# Tuning a nanobody against a DUF4367 protein

The starting design is a nanobody that sits across strands and loops of a DUF4367 domain-containing protein from Qingrenia yutianensis. All structures and outcomes here are computational predictions, not assay measurements.

Target: MQIPNPLVEYKTVDEAKNTLSFDAPVPTFVPDGYKIDYVGTIAGETLQIFYKNGKNEIVFRAAKGSDDISGDYNVYKNTKTVSVNGTDAKYRENVETSGAVWTKDGLTFSVYADTVISEKDASDIIASVK

Starting nanobody: QVQLQESGGGLVQAGGSLRLSCAVSGSISRASIMGWYRQAPGKQREFVASIVGSFLKRYRDSVKGRFTISRDNAKNTVYLQMNSLKPEDTAVYYCNALNWVRAGSDEEYLYWGQGTQVTVSS

In silico complex, binder last:
Amino acid sequence: MQIPNPLVEYKTVDEAKNTLSFDAPVPTFVPDGYKIDYVGTIAGETLQIFYKNGKNEIVFRAAKGSDDISGDYNVYKNTKTVSVNGTDAKYRENVETSGAVWTKDGLTFSVYADTVISEKDASDIIASVK
Amino acid sequence: QVQLQESGGGLVQAGGSLRLSCAVSGSISRASIMGWYRQAPGKQREFVASIVGSFLKRYRDSVKGRFTISRDNAKNTVYLQMNSLKPEDTAVYYCNALNWVRAGSDEEYLYWGQGTQVTVSS
């Protein structure tokens, strides 16, 4: 018996957003060289966008609620709270990875990279989520 | 049509290490969820670790700090490095893949390997 696939790809961000029960804000800024590689939904509940620059990746997620949805269980040596336009985000980095999680207006978000993308770049991505 | 083949299991003393490999044949997205599950005799199959992309990793609490999942997309292979092994880690370890498909597709998206036995003696 086949179970429903929780991972569904869409051609565009708008197409993916239209399948969700909420209006998912998405980044309008990513660091130079990154382009959308994949857009989809997880379990019809979470918007996921992969950005790619060569071998490097940035992953954005948005969902309803306040839980950490990043799926990120890496060990981080630097963690701090950054304030972006009145919203506090938990920024984390180690030698190889970095990212942030935050909540706003009943939604929960994450952005993570397989490199250290600087606190400033992370803040700019967070500020661009509309 | 995706097939998963595990290797690297065996017998090891408590405190030892093993590295499991899961070779993927066929086309699978780097956005897919690859994972390891295990099943001991008389128990339900349980989650061990998963990875999305090359870096978004999740672990069962009892293996955190001892096991590391990694993925080499160029080689189409997922690894499970198991350190500080305990007799409680004895099980058949299964690789799985949850691949994404285009909206409206009826393609298969859930795949399991046949398993590899890991036995940790005290």

Numbering runs sequentially along each chain, without an antibody scheme. The nanobody's CDR3 loop follows the target from Ile3 to Tyr10, pairing backbone to backbone with Leu7 and Glu9. CDR2 rests Phe55 on a patch around target Val59 and Tyr112, while CDR1 sets Ala31 against target Tyr38 and Phe50. This design is the first lead, and each mutant is built from and compared with the current lead.

## 1. Glu108Pro

Glu108 in CDR3 only grazes target Gln2. Is a proline mutant predicted to bind worse?

Result: No, about the same, so the lead stays. Pro108 makes no lasting contact, suggesting that this position matters little.

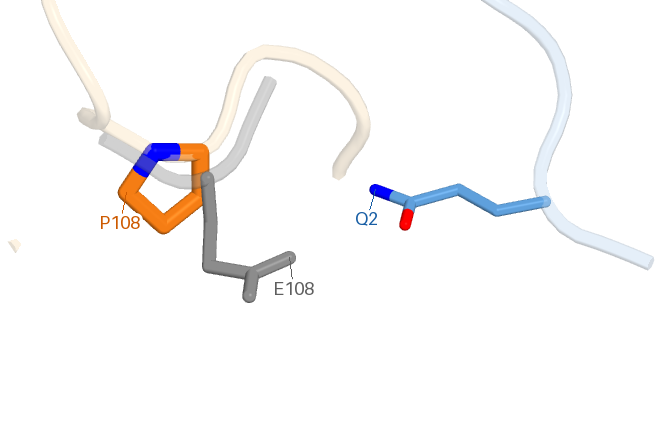
Glu108Pro beside target Gln2, with the old side chain gray, the new one orange and the target blue. Throughout, dashed lines are the polar contacts of just the one model drawn; the text goes by what most predictions agree on, which may be fewer bonds.

## 2. Ala31Leu

Ala31 lies against target Tyr38 and Phe50. How does leucine alter recognition?

Result: Predicted recognition worsens, and the mutant cannot be placed reliably. The aromatic rings probably leave little room beyond alanine's methyl group.

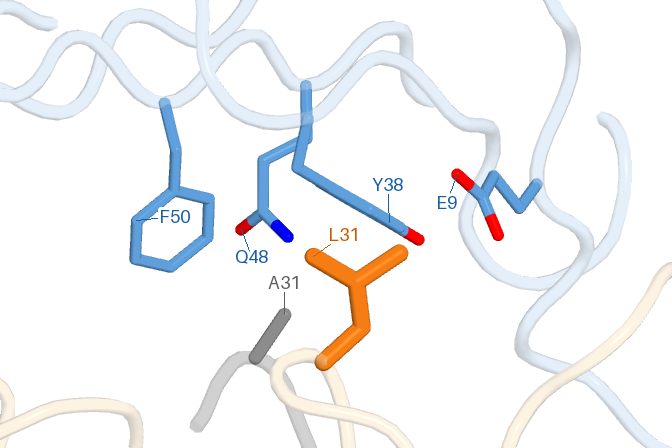
Ala31Leu overlaid on the lead's pose, near target Tyr38 and Phe50.

## 3. Ala31Phe and Arg58Tyr

Ala31 faces those same rings, and Arg58 in CDR2 leans on target Tyr73. What should two aromatic replacements do to binding strength?

Result: They are predicted to weaken it, with no clear binding mode. Crowding at 31 would fit the leucine result, though Tyr58 may contribute.

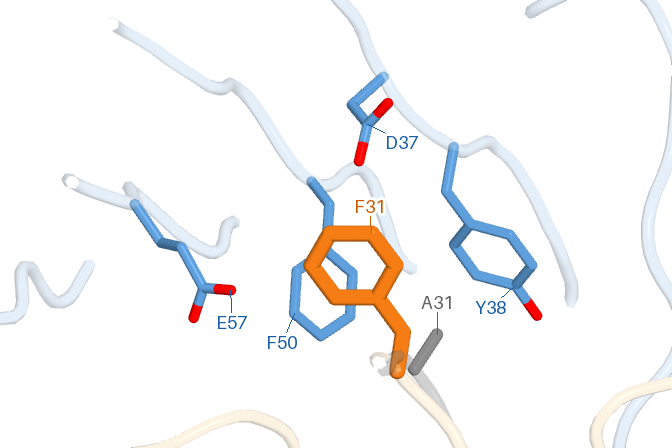
Ala31Phe overlaid on the lead's pose, near target Tyr38 and Phe50.

## 4. Arg30Tyr and Phe55Met

Arg30 in CDR1 forms salt bridges with target Asp37 and Glu57, close to the positive Lys52. Phe55 covers target Glu57, Val59 and Tyr112 through Asp114. Is this mutant expected to bind worse?

Result: Yes, worse, and its placement is uncertain. Losing the salt bridges, the broad ring or both could be responsible.

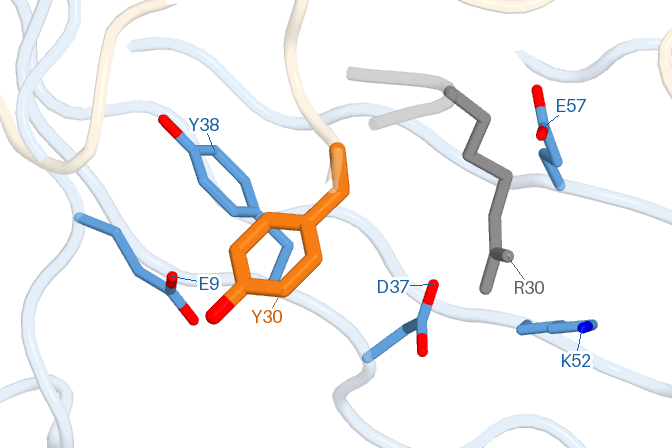
Arg30Tyr overlaid on the lead's pose, near target Asp37, Lys52 and Glu57.

## 5. Phe55Ile and Asn99Arg

Phe55 lies on the target's Val59 patch, and Asn99 in CDR3 has a backbone hydrogen bond with target Asn5. How does this pair alter recognition?

Result: Computed recognition worsens, without a dependable pose. Isoleucine may cover the patch poorly, or arginine may disturb CDR3.

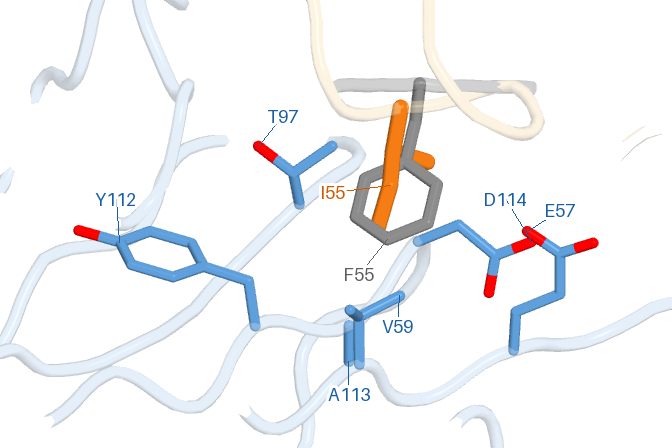
Phe55Ile overlaid on the lead's pose, near target Val59, Tyr112 and Asp114.

## 6. Arg102Pro and Tyr109Leu

In CDR3, Arg102 forms a salt bridge with target Glu9, while Tyr109 lies along target Ile3, Pro4 and Asn5, hydrogen bonding to their backbone. What should replacing both do to binding?

Result: The prediction is weaker binding and an unresolved pose. Neither new side chain can make the old polar contacts, so either loss might explain it.

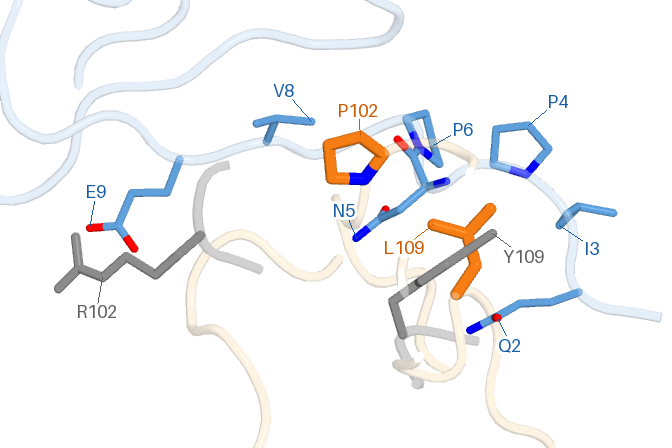
Tyr109Leu and Arg102Pro overlaid on the lead's pose, near target Ile3, Pro4, Asn5 and Glu9.

## 7. Ser54Ala and Val101Ala

Ser54 in CDR2 brushes target Glu57 and Asp114. Val101 in CDR3 pairs its backbone with target Leu7 and Glu9. Is the double alanine mutant predicted to bind worse?

Result: Yes, and no trustworthy pose emerges. Valine favors an extended backbone more than alanine does, so the pairing may loosen. Losing serine's hydroxyl near two acids could also matter.

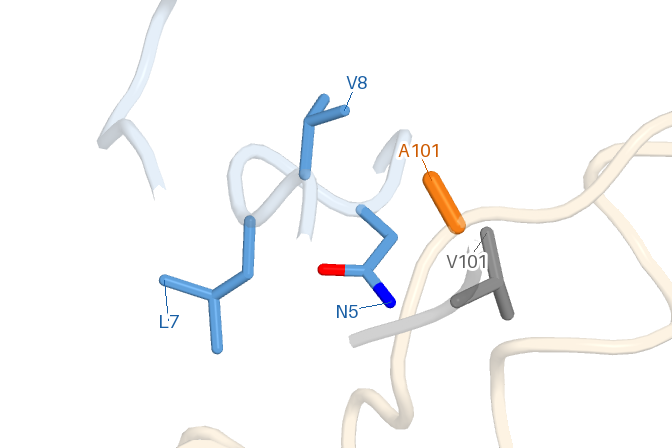
Val101Ala beside target Asn5, Leu7 and Val8.

## 8. Leu98Lys and Tyr109Gly

Leu98 in CDR3 rests on target Pro6 and Leu7, and Tyr109 covers target Ile3 to Asn5. How do lysine and glycine alter recognition?

Result: Predicted recognition worsens, leaving the contacts uncertain. Plausible causes are a charge on a nonpolar patch and the loss of tyrosine's whole side chain.

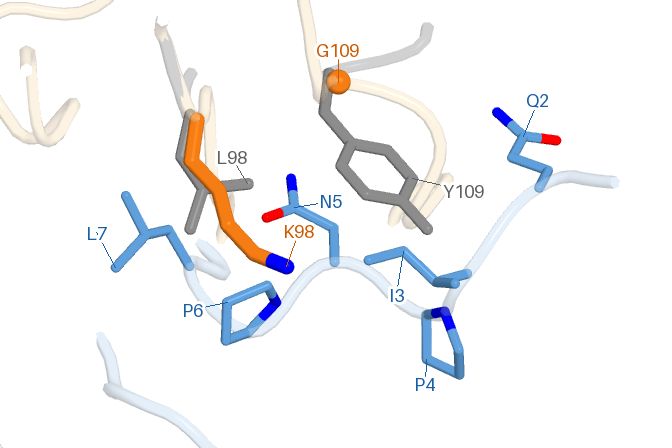
Tyr109Gly and Leu98Lys overlaid on the lead's pose, along target Gln2 to Leu7.

## 9. Phe55Leu

Phe55 spreads over target Val59, Tyr112 and their neighbors. What, if anything, should leucine alone do to binding?

Result: It is expected to weaken it, and no reliable pose appears. Hydrophobicity alone seems insufficient here, perhaps because leucine lacks the ring's reach.

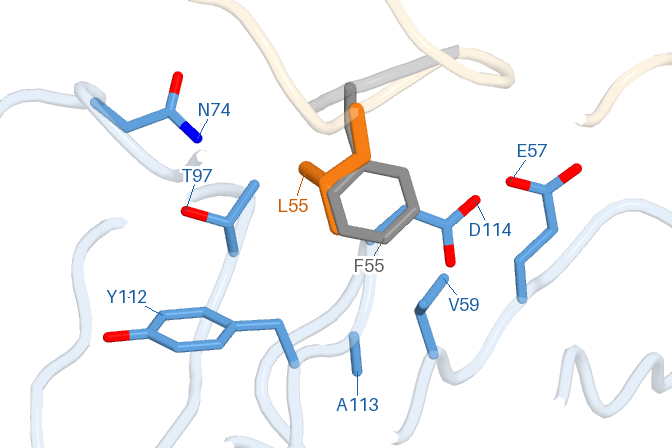
Phe55Leu overlaid on the lead's pose, near target Val59, Tyr112 and Asp114.

## 10. Arg30Ser and Phe55Lys

Arg30 sits among target Asp37, Glu57 and Lys52, and Phe55 reaches from target Val59 to Asp114. Is this mutant predicted to bind worse?

Result: No, better, and it becomes the current lead. Ser30 hydrogen bonds to target Lys52. Lys55 lies against target Thr97 and Asp114, hydrogen bonding to the latter's backbone. Relieving repulsion at 30 and bringing a long, positive side chain toward an acid could both help, but their effects cannot be separated.

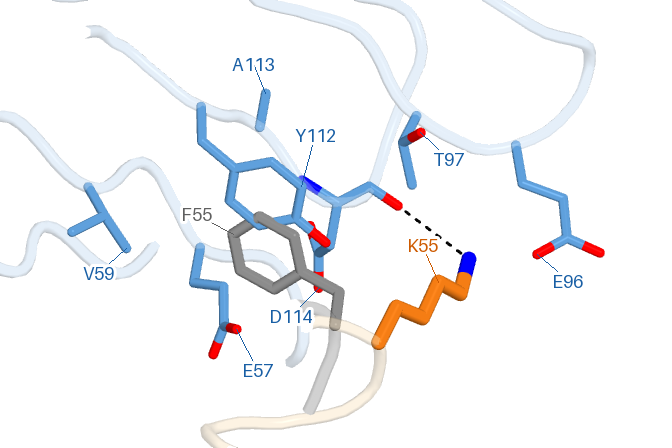
Phe55Lys among target Val59, Thr97, Tyr112 and Asp114.

## 11. Trp100Arg

In the current lead, Trp100 of CDR3 touches target Leu7 to Glu9, Gly40 to Ile42, and Gln48. How does arginine alter recognition?

Result: Predicted recognition improves greatly, and this mutant takes the lead. Arg100 lies against target Leu7, Glu9 and Tyr38 and forms a salt bridge with Glu9, while Val101 gains contact with target Asn5 and Val8. Arginine probably suits the site because its stem supplies packing and its tip a complementary charge.

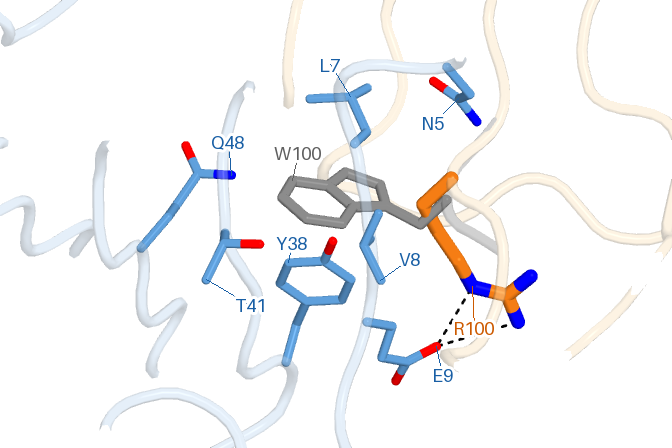
Trp100Arg among target Leu7, Glu9, Tyr38 and Gln48.

## 12. Val101Asn and Glu108Pro

Besides pairing its backbone, Val101 now touches target Asn5 and Val8. Glu108 has no persistent partner. What should these replacements do to binding?

Result: They are predicted to strengthen it, and both join the lead. Asn101 keeps the backbone pairing and adds a hydrogen bond to target Asn5. That bond is the likelier cause, since Pro108 makes no stable contact and was neutral in the starting design.

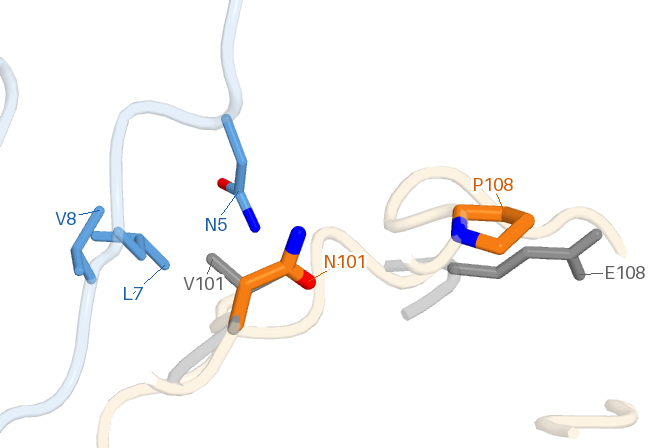
Val101Asn and Glu108Pro with target Asn5, Leu7 and Val8.

## 13. Val52Thr

Val52 in CDR2 only skims target Phe50 and Glu57. Is the similarly shaped threonine predicted to make binding worse?

Result: Yes, far worse, with no credible pose. Such light contacts do not explain so large a drop, though a hydroxyl might unsettle a nonpolar spot that supports CDR2.

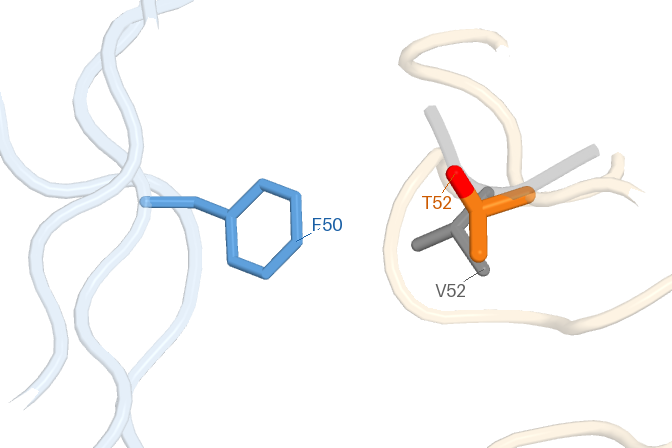
Val52Thr beside target Phe50.

## 14. Val52Thr and Arg102Pro

Val52 skims target Phe50 and Glu57, and Arg102 now only brushes target Val8 and Glu9. How does this pair alter recognition?

Result: Computed recognition worsens sharply, and the pose is unclear. Val52Thr causes a large drop by itself, so this says little about proline.

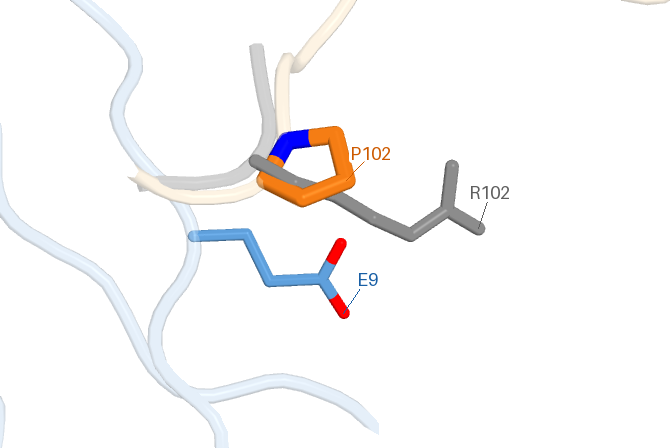
Arg102Pro beside target Glu9.

## 15. Tyr59Pro

Tyr59 in CDR2 has no consistent contact with the target. What should proline do to binding?

Result: Probably nothing. Predicted binding is about the same, and the lead stays. Pro59 grazes target Tyr73, and the nanobody's Lys57 gains a backbone hydrogen bond to that residue, while Tyr109 loses contact with target Pro4. These small shifts may cancel.

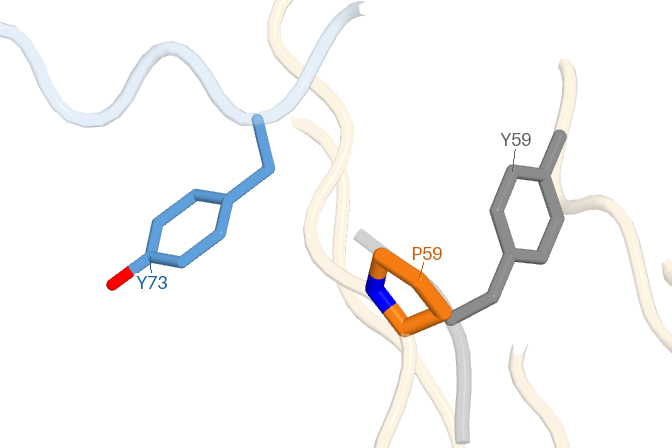
Tyr59Pro beside target Tyr73.

## 16. Ser54Asn and Leu56Ile

Ser54 now hydrogen bonds to target Glu57 and Asp114, and its CDR2 neighbor Leu56 rests on target Asp72 and Tyr112. Is this mutant expected to bind worse?

Result: Yes, far worse, and it cannot be positioned with confidence. Asparagine may be too long for serine's hydrogen bonds, or isoleucine's branch near the backbone may fit badly.

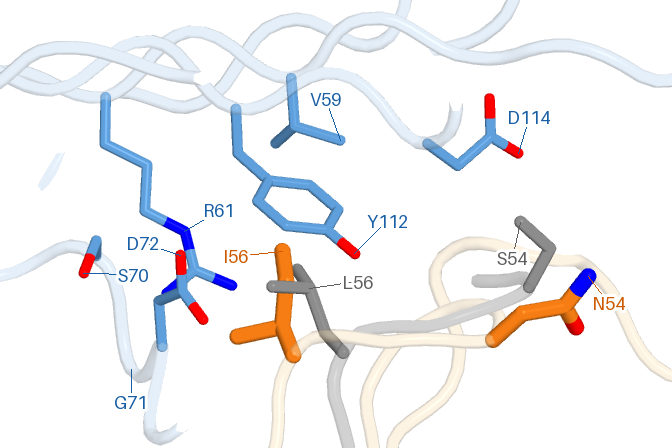
Leu56Ile and Ser54Asn near target Asp72, Tyr112 and Asp114.

## 17. Lys55Phe and Arg102Lys

Lys55 touches target Thr97 and hydrogen bonds with target Asn74 and Asp114, while Arg102 lightly meets target Val8 and Glu9. How do these replacements alter recognition?

Result: Predicted recognition worsens. Phe55 regains its broad packing but lacks those hydrogen bonds, and Leu56 loses target Tyr112. Lys102 stays as peripheral as arginine, making position 55 the likelier cause.

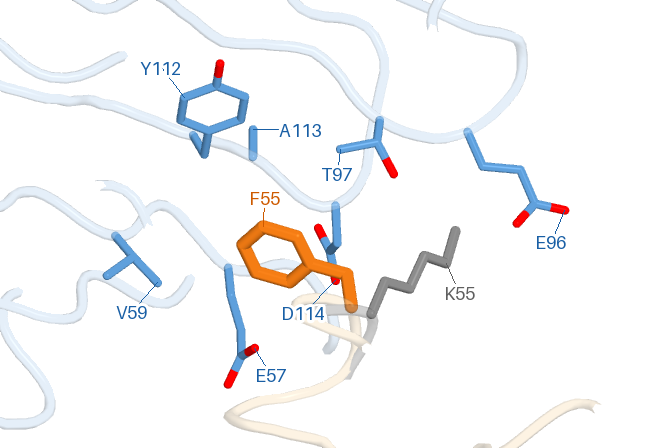
Lys55Phe among target Val59, Thr97, Tyr112 and Asp114.

## 18. Leu56Val and Arg102Tyr

Leu56 sits against target Asp72 and Tyr112, with Arg102 at the fringe of target Val8 and Glu9. What should this pair do to binding?

Result: It is predicted to weaken it greatly. Val56 touches target Gly71 and Tyr112, Tyr102 leans on target Glu9, and Lys55 loses its hydrogen bond to the backbone of target Asp114. The shorter valine may shift CDR2, though tyrosine could share the blame.

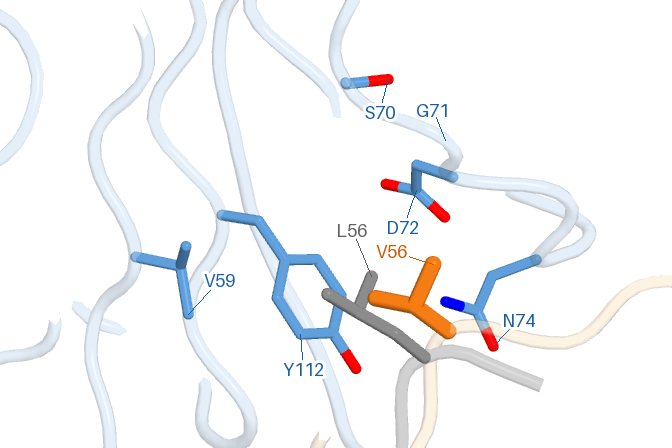
Leu56Val near target Gly71, Asp72 and Tyr112.

## What this target wants

The best design is mutant 12, carrying Arg30Ser, Phe55Lys, Trp100Arg, Val101Asn and Glu108Pro. It is predicted to bind far better than the start, with a confidently modelled interface.

Final nanobody: QVQLQESGGGLVQAGGSLRLSCAVSGSISSASIMGWYRQAPGKQREFVASIVGSKLKRYRDSVKGRFTISRDNAKNTVYLQMNSLKPEDTAVYYCNALNRNRAGSDEPYLYWGQGTQVTVSS

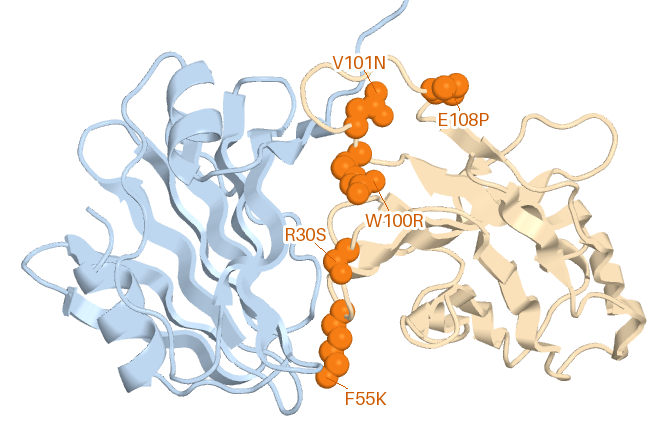
The final complex, with the target pale blue, the nanobody pale orange and side chains that differ from the start as orange spheres.

In CDR3, the predictions favor backbone pairing with target Leu7 and Glu9, supported by matching side chains. Arginine at 100, facing target Glu9, is the clearest single gain, and asparagine at 101 probably helps by bonding to target Asn5. Leu98 and Tyr109 cover the adjoining target loop.

In CDR2, they favor valine at 52, a small hydrogen bond donor at 54, lysine at 55 toward target Asp114, and leucine at 56 against target Asp72 and Tyr112. In CDR1, they favor small residues: serine at 30 beside target Lys52, and alanine at 31 against the target's aromatic rings. The preferences for Ser30, Ser54, Lys55 and Leu56 rest on paired replacements and are less certain.

Nanobody positions 59 and 108 appear tolerant, even of proline. The predictions argue against bulk at 31, threonine at 52 and leucine at 55, and more tentatively against branching near the backbone at 56 or removing the ring at 109.